Scientist: The surface this binder covers is a group of loops rich in aromatic residues, with a helix alongside. It belongs to O-acetyl-ADP-ribose deacetylase from Planctomycetota.

The target is: MQINIQVGDVLEVAADVLISTANPWLNLSGGVNGAILSAVGPPIQEELHAHLRSQGISSVPAGTVVQSSSGNLPFDCILHAVAIDPFYDSTVDLVRHTVVTALELAIKAGATTISTPTLATGYGPMSIADFGTAVAPLASESRFDGLSLTIVVRSEEHRSELSEAISVAQTQT

The starting 77-residue minibinder is: ENYGIEQLRENADFYEEAYEIYSDEDYVELLIPQMEARIEVAEAYGKKKKNLSEEQREELEEVIEYAEELLERLKSQ

Colleague: Every structure and binding effect we discuss is computed, not measured. Each design makes swaps in the baseline, the best binder so far.

Scientist: Should I expect aspartate in place of Asn2 to leave binding intact, or change it?

Colleague: Expect a change for the better, making this the baseline. Neither residue holds a target contact, so the cause is unclear. Elsewhere, binder Tyr3 gains contact with target Gly124, and binder Pro33 loses its packing against target Ser58.

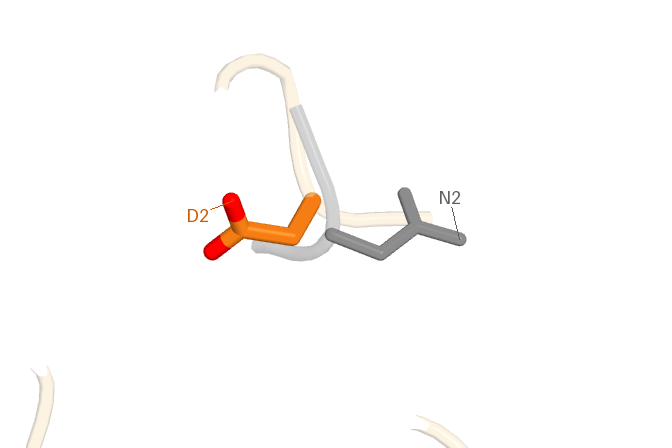
Aspartate in place of Asn2, with no target residue near enough to draw; close-ups show old side chains gray, new ones orange and target residues blue. The close-ups each come from a single predicted structure, whose polar contacts are dashed; the text goes by what most predictions agree on, which may be fewer bonds.

Scientist: Do valine in place of Gly4 and lysine in place of Glu10 improve binding?

Colleague: Yes, predicted binding goes up, and both stay. Valine adds a nonpolar side chain against target Tyr88. Lysine loses glutamate's hydrogen bond to target Tyr123 but still lies against it, and binder Tyr3 gains a hydrogen bond to the target's Tyr88 backbone. Either swap could be responsible.

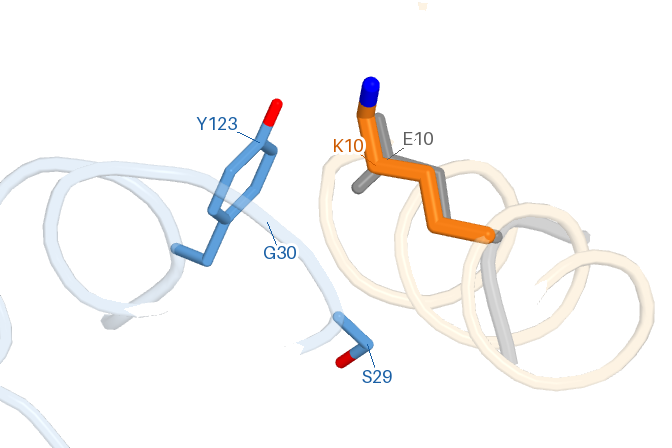
Lysine in place of Glu10, with target Ser29, Gly30 and Tyr123.

Scientist: What consequence does alanine in place of Pro33 have?

Colleague: Essentially none for predicted binding, so proline stays. In this baseline it rests against target Ser58, which alanine only grazes, suggesting that contact matters little.

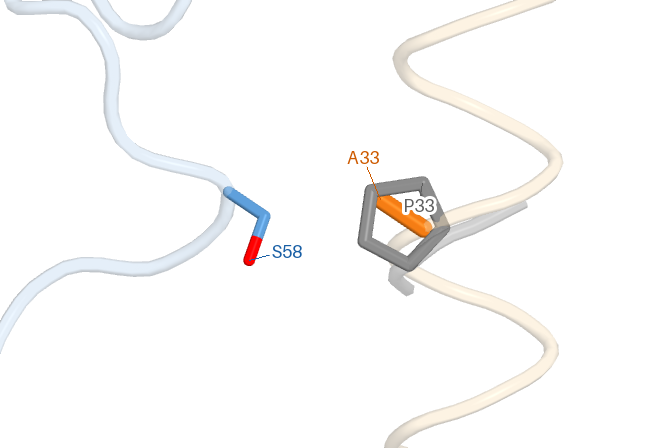
Alanine in place of Pro33, with target Ser58.

Scientist: Were the binder to carry glutamate in place of Asp26 and lysine in place of Gln34, how would it fare?

Colleague: Far worse than the baseline, by prediction. Asp26 forms a salt bridge with target Arg53, while Gln34 hydrogen-bonds to the target's Asn27 and the backbone of its Trp25 and Ser58. Lysine cannot both donate and accept hydrogen bonds as an amide does, which may matter, but this design cannot be placed reliably on the target.

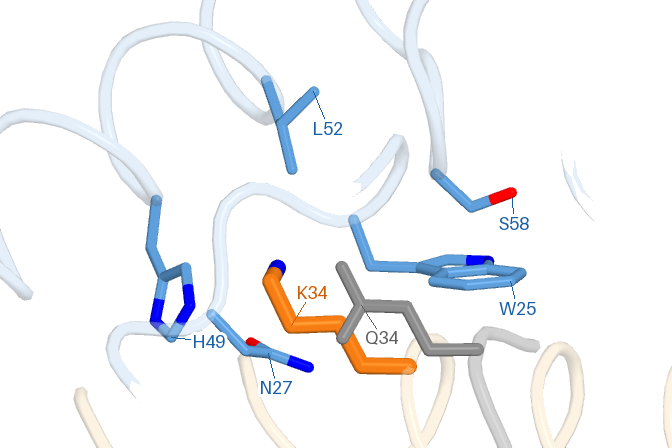
Lysine in place of Gln34, with target Trp25, Asn27 and Ser58.

Scientist: Choose one label for proline in place of Tyr3: beneficial, detrimental or neutral.

Colleague: Detrimental, as modelled. Tyrosine nestles against the target's Tyr88, Tyr123 and Gly124 and bonds to its backbone. Proline merely brushes target Tyr123, probably removing an anchor.

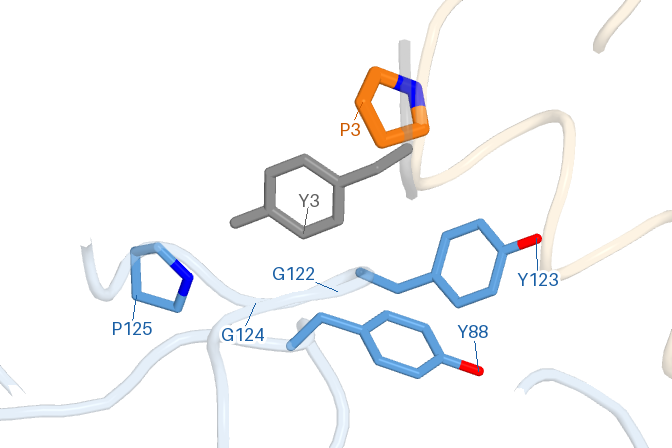
Proline in place of Tyr3, with target Tyr88, Tyr123 and Gly124.

Scientist: Weaker or stronger: the binder with phenylalanine in place of Leu8?

Colleague: Stronger in the prediction, and it becomes the baseline. Leucine has no lasting target contact and phenylalanine scarcely reaches target Pro86, so contacts don't explain the gain.

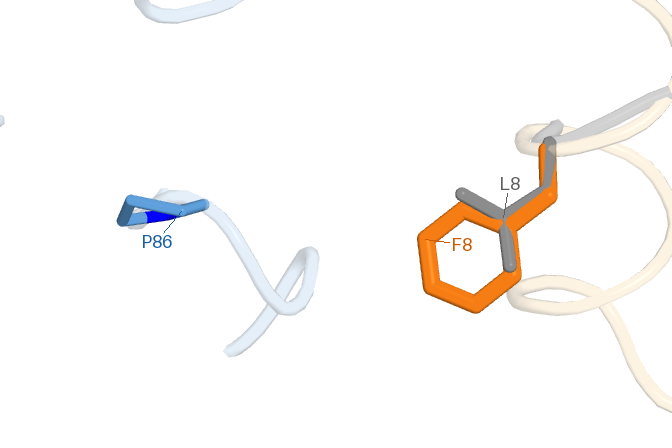
Phenylalanine in place of Leu8, with target Pro86.

Scientist: Should I expect binding to change with alanine in place of Glu6, methionine in place of Gln7 and glutamate in place of Ala37?

Colleague: Expect an improvement; all three carry forward. Ala37 hardly reaches target Trp25, whereas glutamate hydrogen-bonds to it and to target Ser58. Methionine lies against target Tyr88 and Tyr123 as glutamine does, and its greasier chain may suit those rings. Position 6 gives up only a faint contact with target Tyr123. No single swap can take the credit.

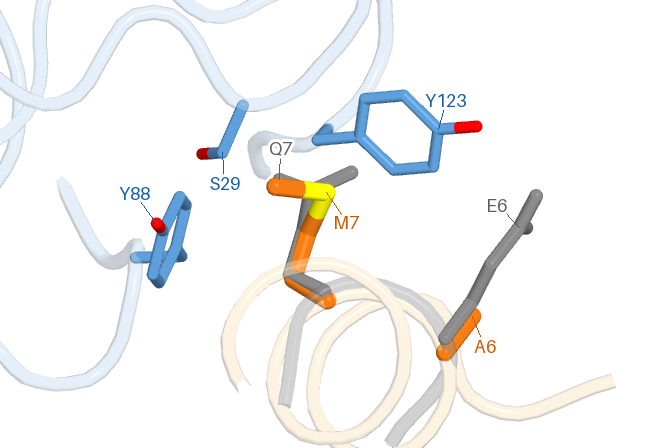
Methionine in place of Gln7 and alanine in place of Glu6, with target Ser29, Tyr88 and Tyr123.

Scientist: Does proline in place of Tyr3, together with aspartate in place of Asn11, improve binding?

Colleague: No, it is predicted to bind worse. Aspartate keeps asparagine's hydrogen bonds to target Ser29 and Tyr88, but proline again forfeits tyrosine's packing and backbone bond, the likelier cause.

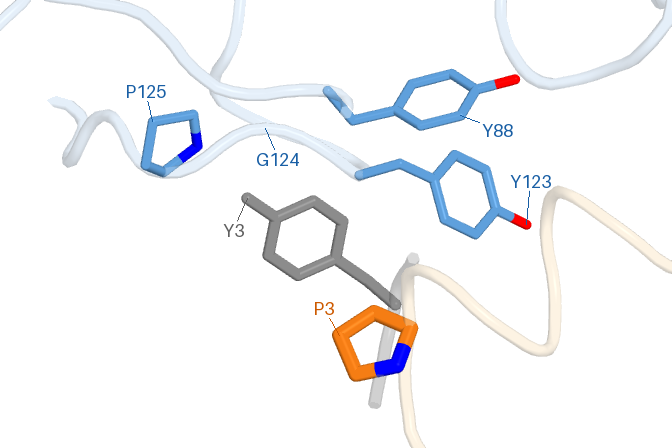
Proline in place of Tyr3, with target Tyr88, Tyr123, Gly124 and Pro125.

Scientist: What does aspartate in place of Asn11 do alone?

Colleague: Computed binding is about unchanged, so asparagine stays. Aspartate bonds to and rests against target Tyr88 but loses the bond to target Ser29. That tolerance points to proline as the previous design's problem.

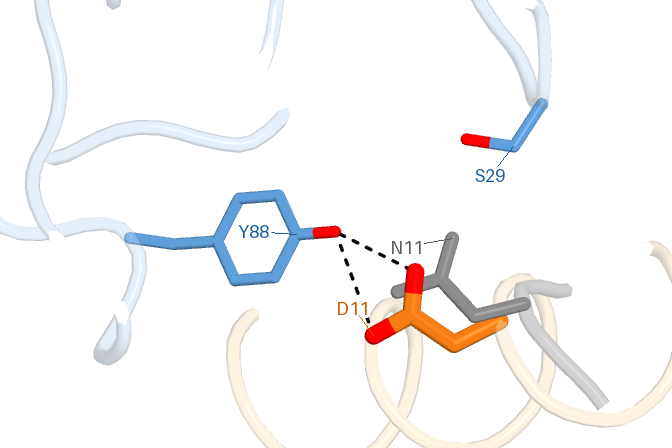
Aspartate in place of Asn11, with target Ser29 and Tyr88.

Scientist: How would the binder fare with leucine in place of Tyr3?

Colleague: Worse than the baseline, the prediction says. Leucine only skims target Gly122, losing tyrosine's ring contacts and hydrogen bond. Being hydrophobic is apparently not enough here.

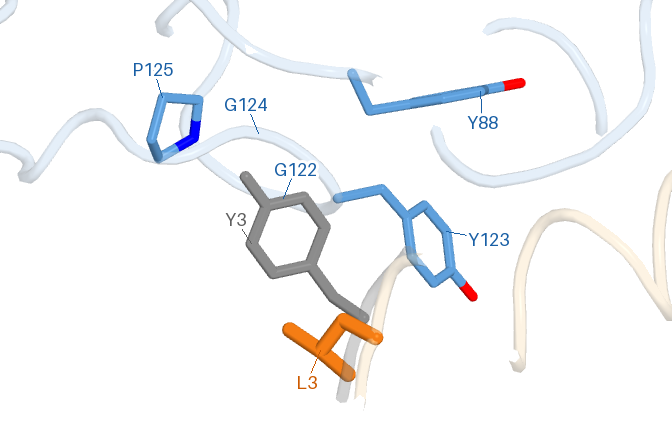
Leucine in place of Tyr3, with target Tyr88, Gly122 and Tyr123.

Scientist: Beneficial, detrimental or neutral: methionine in place of Ile21 with aspartate in place of Glu25?

Colleague: Neutral, as computed, and neither is kept. Methionine covers target Pro42 as isoleucine does, and neither acid at binder position 25 steadily engages the target.

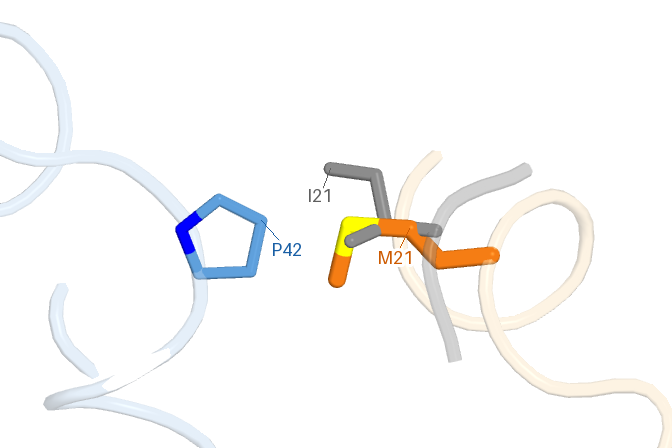
Methionine in place of Ile21, with target Pro42.

Scientist: Weaker or stronger with arginine in place of Lys48?

Colleague: Neither, by prediction, so lysine stays. Arginine settles against target Phe87, which lysine only grazes, but an added contact need not add affinity.

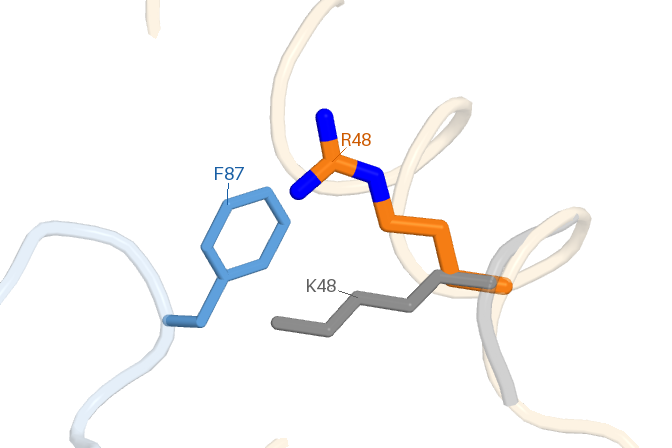
Arginine in place of Lys48, with target Phe87.

Scientist: Should binding stay intact with glutamine in place of Met7, aspartate in place of Asn11 and phenylalanine in place of Tyr22?

Colleague: It is expected to change for the worse. Glutamine still meets target Tyr88 and Tyr123, aspartate loses the bond to target Ser29, and the binder's ring at 22 trades target Gln45 for Pro42 while keeping Glu46. Aspartate alone is tolerated, so suspicion falls on the other swaps or the combination.

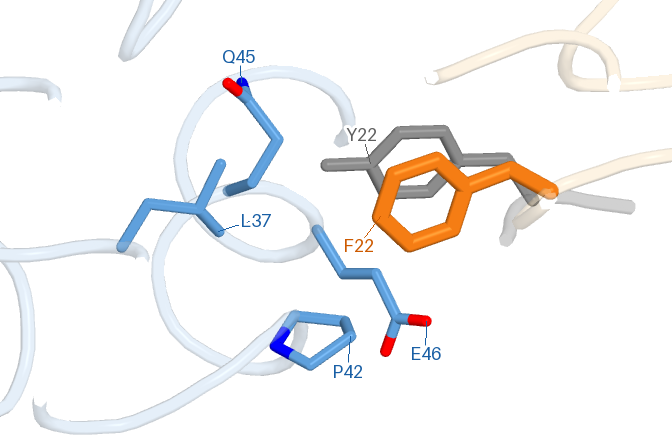
Phenylalanine in place of Tyr22, with target Pro42, Gln45 and Glu46.

Scientist: Does tryptophan in place of both Gln34 and Val41 improve binding?

Colleague: No, modelled binding is far worse. Binder Trp34 touches target His49 and Ser58 but makes none of glutamine's hydrogen bonds, and binder Leu30 loses target His49, Leu52 and Ser58. Binder Trp41 keeps valine's partners, target Trp25, Pro86 and Phe87. Bulk at 34 looks the likelier cause, though it isn't tested alone.

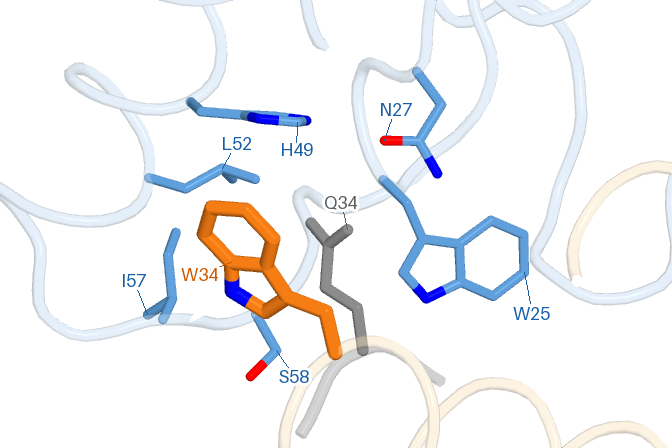
Tryptophan in place of Gln34, with target Trp25, Asn27, His49 and Ser58.

Scientist: What follows from glutamine in place of both Lys10 and Phe14?

Colleague: Predicted binding becomes weaker. Phe14 spans the target's Asn27, Leu28, Ser29, Gln45 and His49. Its replacement touches target Ser29 and bonds to the backbone of target Leu28, probably too little compensation for the ring. Binder position 10 also leaves target Tyr123, so both swaps may contribute.

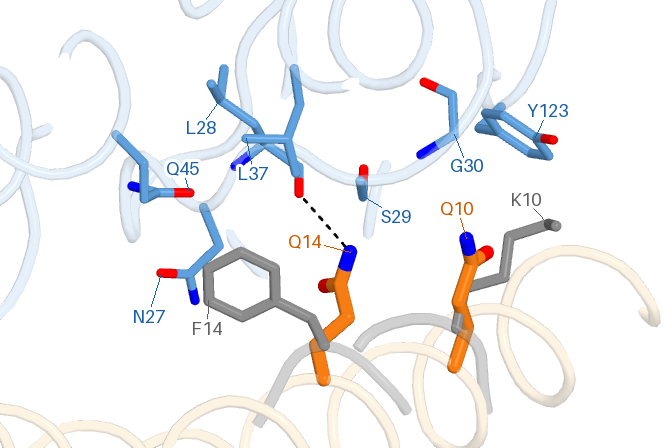
Glutamine in place of Phe14 and Lys10, with target Leu28, Ser29 and Tyr123.

Scientist: Were it to carry glycine in place of Glu1, phenylalanine in place of Tyr22 and arginine in place of Lys48, how would it fare?

Colleague: It is predicted to be on par with the baseline, which stands. Binder position 1 has no stable target contact either way, and arginine again meets target Phe87. Phenylalanine keeps target Gln45 and Glu46 and adds Pro42. Tyrosine's hydroxyl thus seems dispensable, hinting that losing binder Met7 matters in the earlier triple swap.

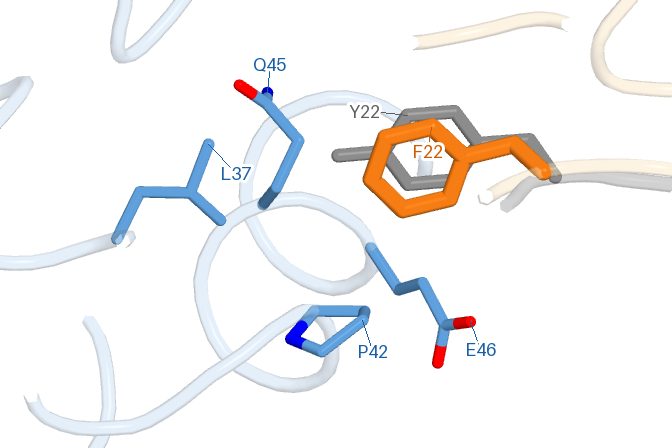
Phenylalanine in place of Tyr22, with target Leu37, Pro42, Gln45 and Glu46.

Scientist: Which label fits leucine in place of Phe14 with phenylalanine in place of Tyr15?

Colleague: Detrimental, in the prediction. Of Phe14's partners, leucine retains only target Asn27. Without its hydroxyl, the binder's ring at 15 loses a hydrogen bond to that same asparagine and most of its contact. Either loss could explain the result.

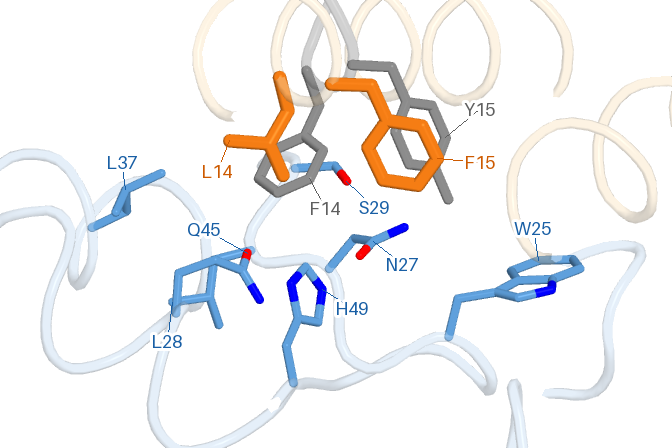
Leucine in place of Phe14 and phenylalanine in place of Tyr15, with target Asn27, Gln45 and His49.

Scientist: Which design is best overall?

Colleague: The binder carrying Asp2, Val4, Ala6, Met7, Phe8, Lys10 and Glu37. It is predicted to bind far better than the start, with a confidently modelled interface.

Its sequence is: EDYVIAMFRKNADFYEEAYEIYSDEDYVELLIPQMEERIEVAEAYGKKKKNLSEEQREELEEVIEYAEELLERLKSQ

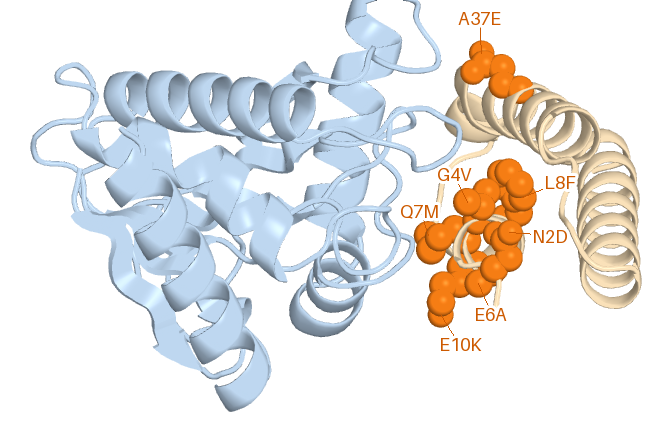
The final complex, with the target pale blue, the binder pale orange and side chains that differ from the start as orange spheres.

Scientist: So what does this target want from a binder?

Colleague: On the binder's first helix, the predictions favor tyrosine at 3 against target Tyr88 and Tyr123, with nonpolar Val4 and Met7 nearby. They also favor a broad ring at 14 and a hydrogen-bonding tyrosine at 15 beside target Asn27. Binder Asp2 and Phe8 help for unclear reasons.

On the second helix, they favor hydrogen-bonding Gln34 and Glu37 facing target Trp25 and Ser58, Asp26 paired with target Arg53, and nonpolar packing from binder Leu30 and Val41. Much of this rests on grouped swaps or contacts alone.

The swaps at binder positions 11, 21, 33 and 48 offer no predicted gain. The predictions argue against proline or leucine at 3, against designs that remove the ring at 14, and most strongly against those that include lysine or tryptophan at 34.